# A minibinder at the strand edge of a thioesterase

The binder covers an exposed β-strand edge and a neighbouring patch of aromatic side chains on its target, 4-hydroxybenzoyl-CoA thioesterase from Alphaproteobacteria.

Target sequence: MNLKKIITYKLRVEWGDCDPYGIVFYPNFYKWMDNSQWNYFKKINHSITKLEKIYNIKGLPLLHTEAKFLSACFREDNLNVETSLVKITNSTIKLQHIIKRRNEIVCVGSEIRIWAEEKDGKINSKAIPDEIKKVFKKYLMKEKEI

Starting minibinder, 69 residues: MKYFLLISVTVIYDEGSDLYITKARIEDERGRVRARKSGELRSSSPNGFYEALYTLTPFYELYERIRRS

Here is the predicted structure of the unmutated complex.
Amino acid sequence: MNLKKIITYKLRVEWGDCDPYGIVFYPNFYKWMDNSQWNYFKKINHSITKLEKIYNIKGLPLLHTEAKFLSACFREDNLNVETSLVKITNSTIKLQHIIKRRNEIVCVGSEIRIWAEEKDGKINSKAIPDEIKKVFKKYLMKEKEI
Amino acid sequence: MKYFLLISVTVIYDEGSDLYITKARIEDERGRVRARKSGELRSSSPNGFYEALYTLTPFYELYERIRRS
Repeated sequence: MNLKKIITYKLRVEWGDCDPYGIVFYPNFYKWMDNSQWNYFKKINHSITKLEKIYNIKGLPLLHTEAKFLSACFREDNLNVETSLVKITNSTIKLQHIIKRRNEIVCVGSEIRIWAEEKDGKINSKAIPDEIKKVFKKYLMKEKEI
Repeated sequence: MKYFLLISVTVIYDEGSDLYITKARIEDERGRVRARKSGELRSSSPNGFYEALYTLTPFYELYERIRRS
């Protein structure tokens, strides 16, 4: 069993990511989780761009996102955003992001995203195609308790 | 695992207005709501996440004080 179910997005905290006190401005964690979500689907060979073209969806819109902050992060910190798929429903998925500085968990976030088509200027939920559900189920992991 | 803040954003479709309402909240480590704010999208799109996230910005100083104490 060689399937990699945890996909990591790596970043370095830059000067521009921080507030005047040198601490990461918290909205950047949500930007990094979003970037990690794009990286996740690309790395499992089902990039968001590819899905948009084949299934006529417009990204995977957010329904809910949250983050628990355990430690402050500073400029020049190297962060690993470890992303896994932890829930699949008929029309939604849940991703968990565990953000680490070295071996220390500094932030734990999650995103609930919806499979939706754009029609008549509106985003309307649709069932995830069965073939896509089968692919996603191969990567499904148990959510880490926080 | 202990945390000092939870910051969450939810997008809710409101049938009464036919608009997507984005709600943001800050909770402390005991689950007490310390701040909340609603962002409103005046469109049929659920893309209010970024707007709601930036409406939380005024609460940044509050979470800094909690973290430092």

At the outset, the binder's first strand pairs with the backbone of target L63, T65, A67 and F69. The binder's helix lies alongside, meeting target F25, Y26, P27, Y30 and L62. Every structure and outcome here is a computed prediction, untested by experiment.

Each variant is made from the current lead, initially the starting design, and compared with it. Substitutions always refer to the binder and carry forward only when a variant becomes the current lead.

## The helix face and the paired strand

Q: What happens to binding when the binder carries Y60W?

A: Binding is predicted to stay about level. In the binder's helix, Y60 rests against target D19 and hydrogen-bonds to it, whereas tryptophan finds no lasting partner. This suggests that the D19 contact contributes little.

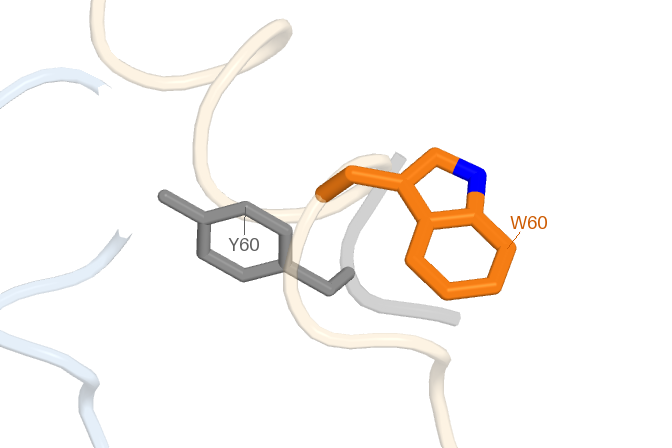
Y60W, with the old binder laid onto the new pose: old side chain gray, new one orange, and no target residue (blue in other close-ups) near enough to draw. Dashes in these pictures mark polar contacts in a single prediction; the text follows the consensus of the predictions, so the two can differ.

Q: How does Y3H+L53D+T57V affect affinity?

A: Predicted affinity decreases, and the binder cannot be placed reliably. Beforehand, binder Y3 lies against target K68 and L70, binder L53 against target P27 and Y30, and binder T57 against target F25. Burying aspartate on that largely nonpolar patch is a plausible cost, though it is not tested alone.

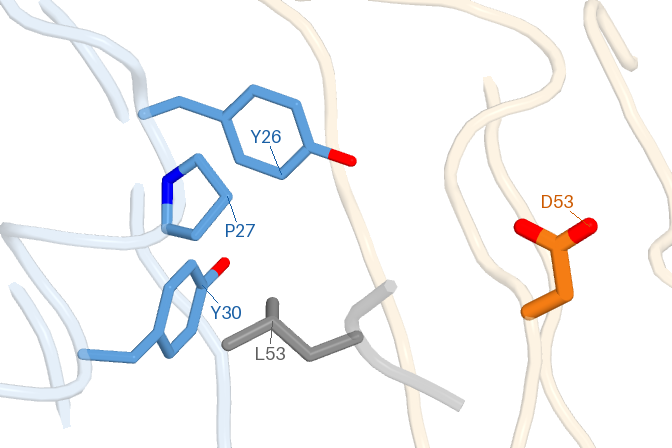
L53D laid onto the earlier pose, with target Y26, P27 and Y30.

Q: How does K2F+I7K+V9S compare with the current lead?

A: It is predicted to fall short, with no dependable pose. Binder K2 only grazes target L70, but in the strand, binder I7 nestles among target Y26, Y30 and F69, and binder V9 covers target T65. Charged and polar replacements probably suit these sheltered positions poorly.

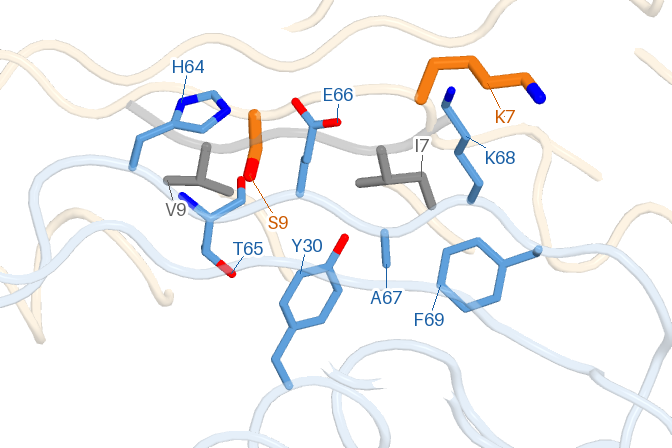
I7K+V9S laid onto the earlier pose, with target Y30 and H64 through F69.

Q: What does F4Y do to binding?

A: Modelled binding stays roughly level. Binder F4, early in the strand, touches target F69, L70 and S71 and forms a backbone hydrogen bond with F69. Tyrosine keeps only the L70 contact, so this end of the strand seems to tolerate some rearrangement.

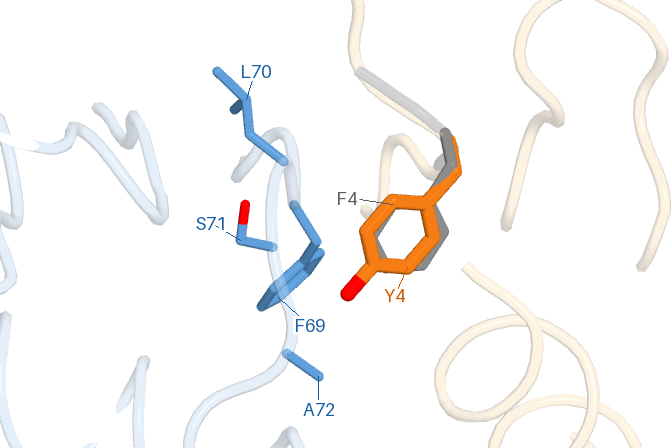
F4Y beside target F69, L70, S71 and A72.

Q: What is the effect of T57A on affinity?

A: Computed affinity increases, and this variant becomes the current lead. Binder T57 leans on target F25, while alanine reaches both F25 and Y26. Binder L53 and Y60 gain packing against target Y26 and F69, respectively, although binder I7 loses its packing on target Y30 and binder E61 approaches the like-charged target D19. A small, helix-favoring side chain may let the helix settle closer to the aromatic patch.

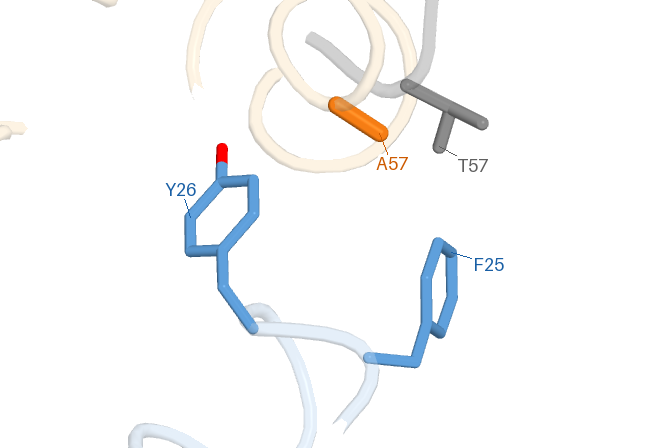
T57A beside target F25 and Y26.

Q: How does M1G+K2Q+S8N measure up to the current lead?

A: It falls far short in predicted affinity. The first two positions have only glancing contacts to begin with. Binder S8 sits against target E66, and asparagine adds hydrogen bonds to target H64 and E66. However, the pose shifts, parting binder A57 from target Y26 and binder Y60 from target F69. The new polar bonds may come at the expense of helix packing.

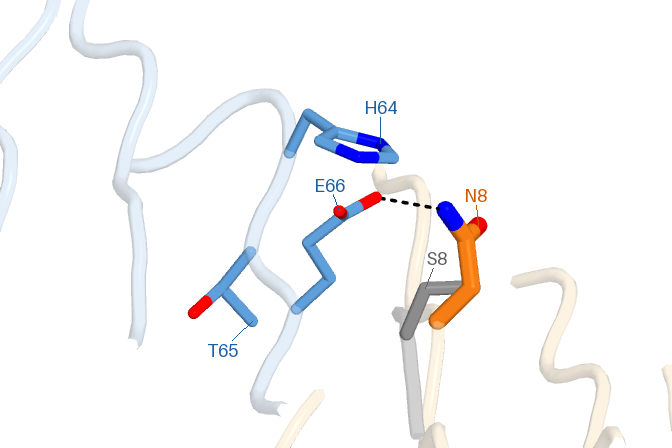
S8N beside target H64, T65 and E66.

Q: What becomes of binding with E61I?

A: Binding is expected to deteriorate. Isoleucine removes a negative charge from the helix near target D19 and scarcely reaches that residue, while binder A57 loses its packing against target Y26. Relieving an apparent repulsion seems insufficient to offset a less snug helix.

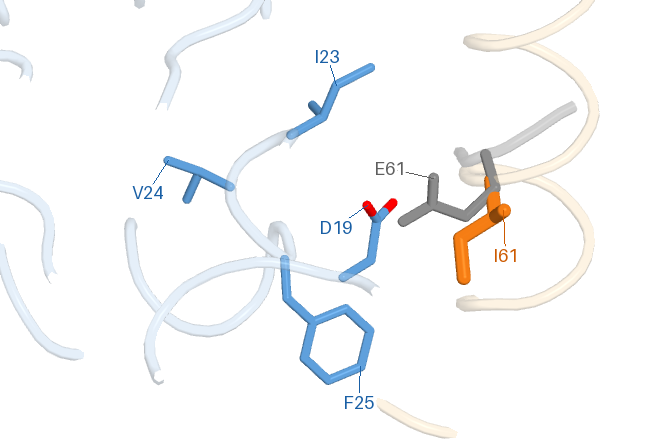
E61I with target D19, I23, V24 and F25.

## Along the strand edge and its helix neighbours

Q: How does affinity respond to F4K?

A: Predicted affinity decreases. Lysine preserves the backbone bond to target F69 but gives up the ring's packing against target F69, L70 and S71. Binder Y60 and E64 also lose contact with target F69 and A72, respectively. A flexible, charged chain probably covers this surface less well than a ring.

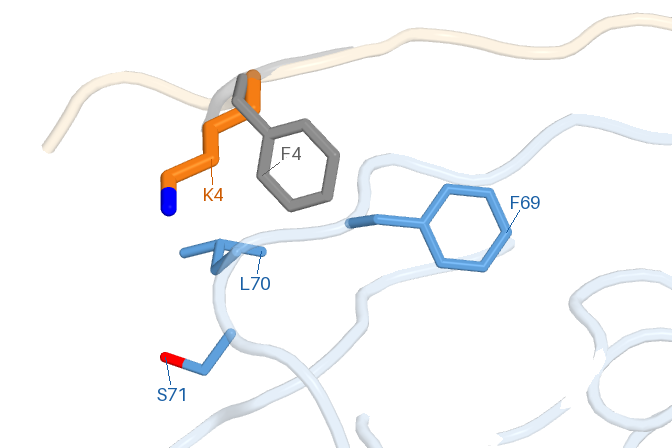
F4K beside target F69, L70 and S71.

Q: Where does F4Y+S8A+A57T stand against the current lead?

A: It is computed to bind less well. Binder Y4 loses the packing against target F69, while A8 still meets target E66. The restored T57 hydrogen-bonds to target Y26 but leaves target F25, and binder Y60 comes off target Y26 and F69. Undoing T57A is a reasonable suspect, given its earlier effect alone.

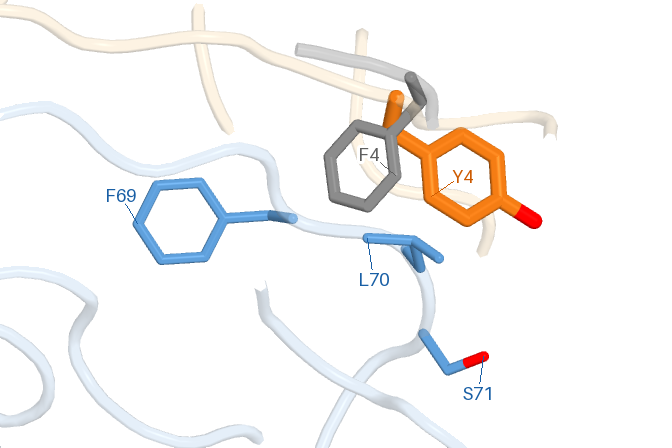
F4Y with target F69, L70 and S71.

Q: What happens to binding with L6W+V9M+E64I?

A: Binding is predicted to deteriorate. Binder W6 keeps leucine's contact with target K68 and adds packing and a hydrogen bond to target E66. Binder M9 retains the contacts with target H64 and T65, and binder I64 those with target I23 and A72. These contacts do not explain the decline.

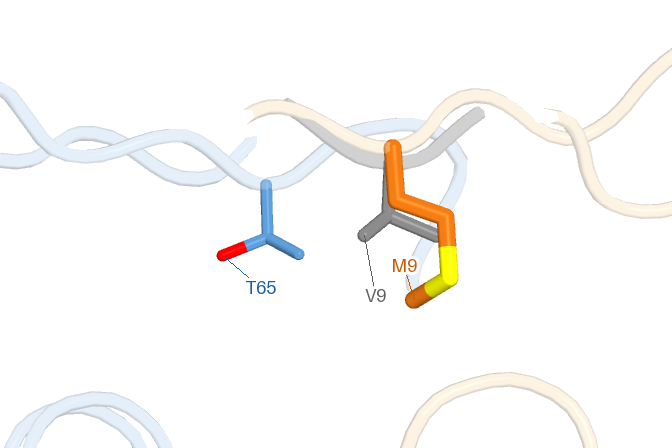
V9M beside target T65.

Q: What effect does I7V+V9G+E61V have on affinity?

A: Modelled affinity decreases. Binder V7 keeps isoleucine's contacts and adds packing against target Y30, but G9 has no side chain to cover target T65, and V61 loses touch with target D19. Binder L53 also leaves target P27. The backbone bonds at both strand positions survive, so lost packing or glycine's flexibility may be responsible.

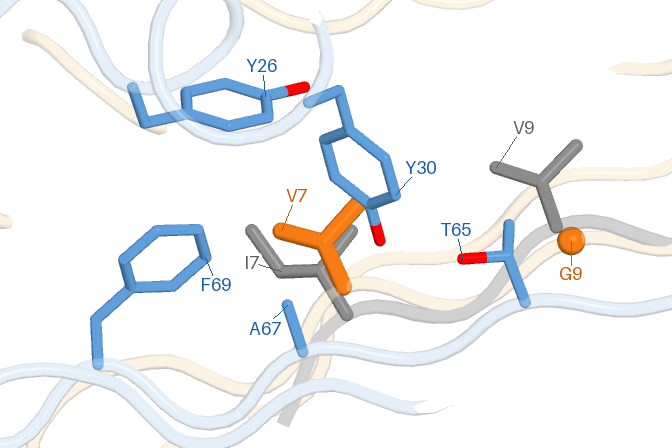
I7V+V9G with target Y26, Y30, T65, A67 and F69.

## The aromatic patch and the ends of the strand

Q: How does K2E+F49K+L56I compare with the current lead?

A: It is predicted to fall far short, and no trustworthy pose emerges. Binder K2 and L56 merely brush target L70 and Y26, respectively, whereas binder F49 fits against target Y30, L62 and T65. Putting a charge in place of that helix ring is the likeliest problem, although the substitutions are not separated.

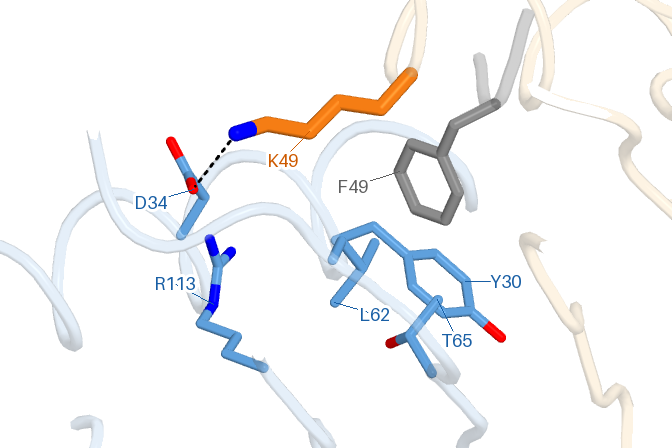
F49K with target Y30, D34, L62, T65 and R113.

Q: What does Y3W+Y50N+L56V do to binding?

A: Computed binding deteriorates. Binder W3 still lies on target K68 and L70, and V56 still skims target Y26, but N50 loses tyrosine's contacts with target Y30 and K31. The pose shifts, and binder L53 and A57 lose packing against target Y26. The smaller helix side chains may leave that face undersupported.

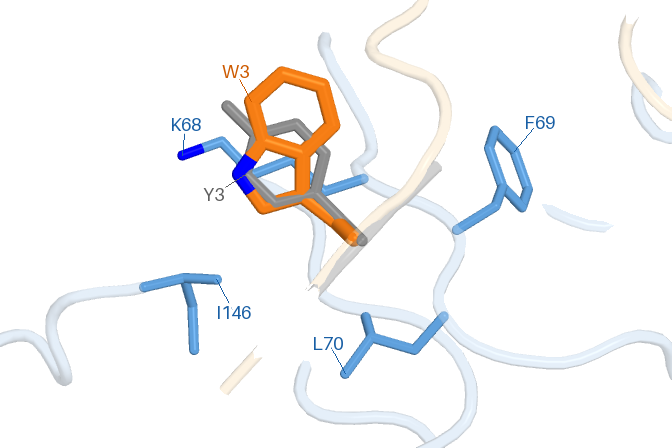
Y3W with target K68, F69, L70 and I146.

Q: How does L56E affect affinity?

A: Affinity is expected to decrease. Binder L56 makes only light contact with target Y26, and glutamate makes none that persists. In a shifted pose, binder Y63 and R67 gain contacts, but binder V9 loses its packing on target T65 and binder D18 its salt bridge to target K122. Even a marginal position beside the aromatic patch seems ill-suited to this charge.

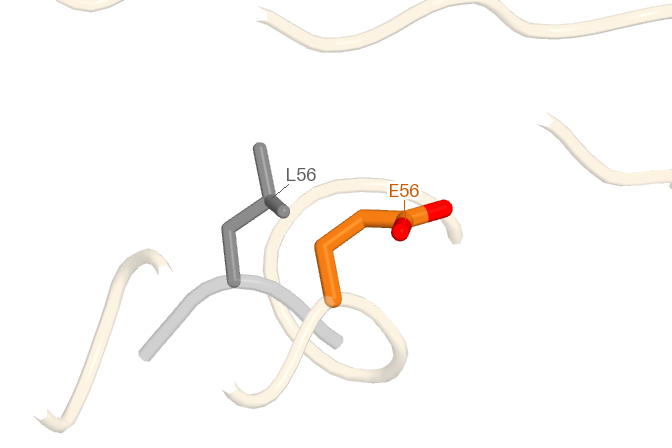
L56E, with the old binder laid onto the new pose and no target residue near enough to draw.

Q: How does M1E+L5Y+L56I fare against the current lead?

A: It falls short in modelled affinity. Binder E1 loses a faint contact with target I146, and I56 sits more firmly on target Y26, but Y5 loses the backbone bond to target F69. As the pose shifts, binder F4 also stops packing against target F69 and L70. Disturbed strand pairing probably outweighs the contacts gained.

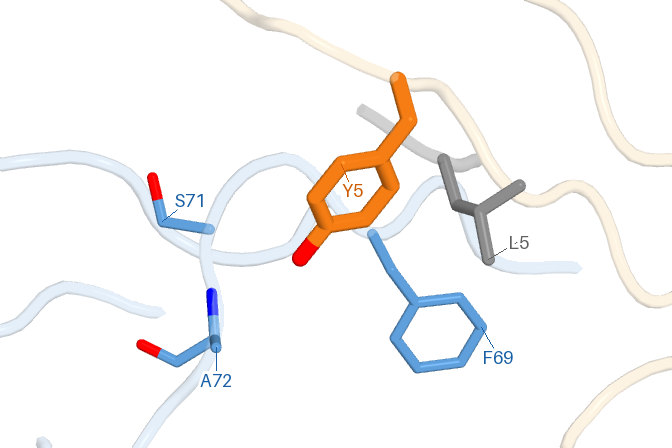
L5Y, with the old binder laid onto the new pose, beside target F69, S71 and A72.

Q: What happens to binding when the binder carries F4M+I7L+Y13W?

A: Predicted binding stays about level, although the strand slips in register. Binder L7 pairs with target F69 instead of A67, which binder V9 takes over. Binder Y13 hardly reaches target K122, whereas W13 pairs with target L63 and touches target I123. Binder M4 loses its predecessor's contacts, so gains at one end may balance losses at the other.

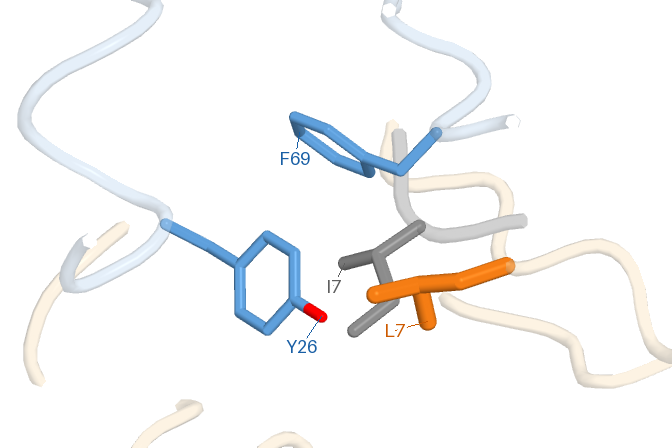
I7L, with the old binder laid onto the new pose, beside target Y26 and F69.

Q: What is the effect of Y60F on affinity?

A: Computed affinity decreases. Both rings rest against target Y26 and F69, while nearby binder E64 loses contact with target A72. A ring bearing a polar group may suit this spot better, but the contacts give no clear explanation.

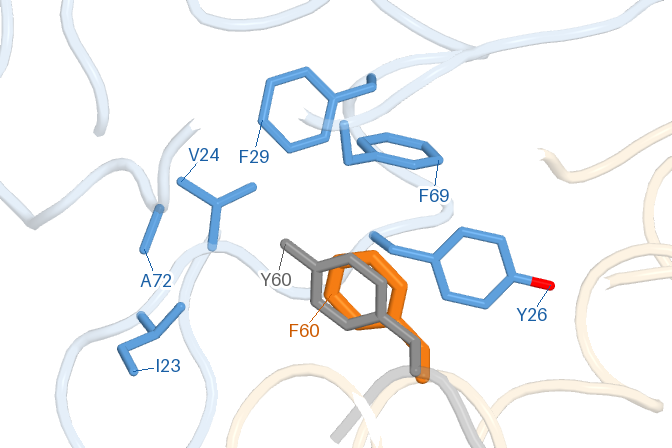
Y60F with target I23, V24, Y26, F29, F69 and A72.

Q: How does F4Y+V11I+Y60W compare with the current lead?

A: It is predicted to outperform it by a wide margin and becomes the current lead. Binder I11 keeps valine's backbone bond to target L63 and adds packing against target L62 and L63. Nearby, binder Y13 gains contact with target P61 and a hydrogen bond to the backbone of target L62. Binder W60 sets a larger ring on target Y26 and F69.

Binder Y4 trades target F69 and S71 for K68 while keeping L70, and binder Y3 leaves those last two residues. The salt bridge from binder D18 to target K122 also goes. Fuller nonpolar packing plausibly explains the gain. F4Y and Y60W are each about neutral in the starting design, but that lacks T57A, so V11I cannot take sole credit.

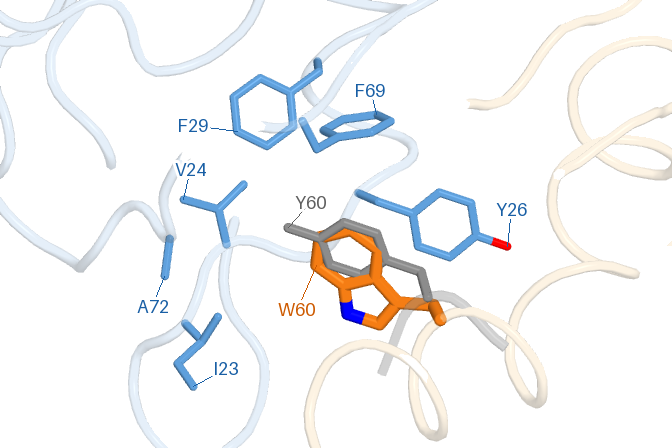
Y60W with target I23, V24, Y26, F29, F69 and A72.

Q: What does F49W do to binding?

A: Binding is predicted to deteriorate sharply. Tryptophan keeps phenylalanine's contacts with target Y30 and L62 but exchanges target T65 for the acidic D34, and binder L56 comes away from target Y26. The larger ring probably fits this site poorly and unsettles the helix.

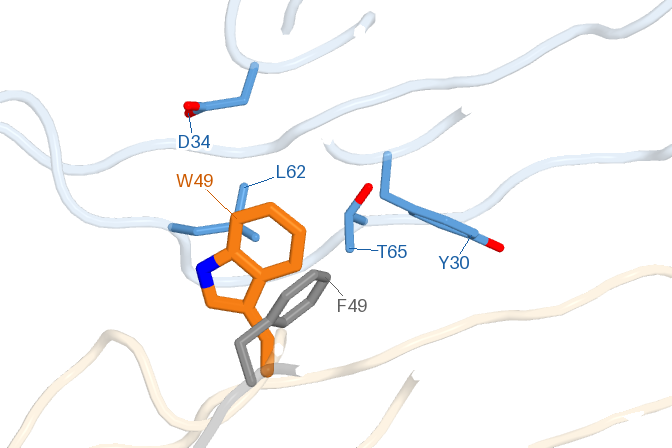
F49W with target Y30, D34, L62 and T65.

## The whole interface

The best design overall carries F4Y+V11I+T57A+Y60W. It is predicted to bind far better than the starting design, and its interface is modelled with confidence.

Final sequence: MKYYLLISVTIIYDEGSDLYITKARIEDERGRVRARKSGELRSSSPNGFYEALYTLAPFWELYERIRRS

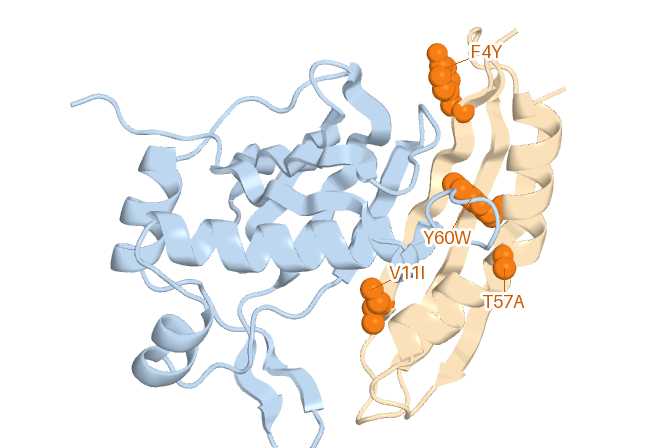
The final complex, with the target pale blue, the binder pale orange and side chains that differ from the start as orange spheres.

The predictions favor a binder strand whose L5, I7, V9 and I11 pair with the backbone of target F69, A67, T65 and L63, respectively. Their nonpolar side chains also cover the adjacent surface, and backbone bonds alone appear insufficient. Rings flank this stretch: phenylalanine or tyrosine at binder position 4 against target L70, and binder Y13 against target P61, L62, L63 and I123.

On the binder's helix, the predictions favor matching size to site. That means phenylalanine at 49, leucine at 53 and 56, a small alanine at 57, and tyrosine or tryptophan at 60 against target Y26 and F69, with tryptophan in the best combination.

They disfavor lysine at binder position 4, glutamate at 56, tryptophan at 49, phenylalanine at 60 and isoleucine at 61. Combined variants also caution against charge at 7, 49 or 53 and against shrinking 9 or 50. Extra hydrogen bonds or the removal of a like charge bring no predicted benefit in variants where the helix loses packing against target Y26.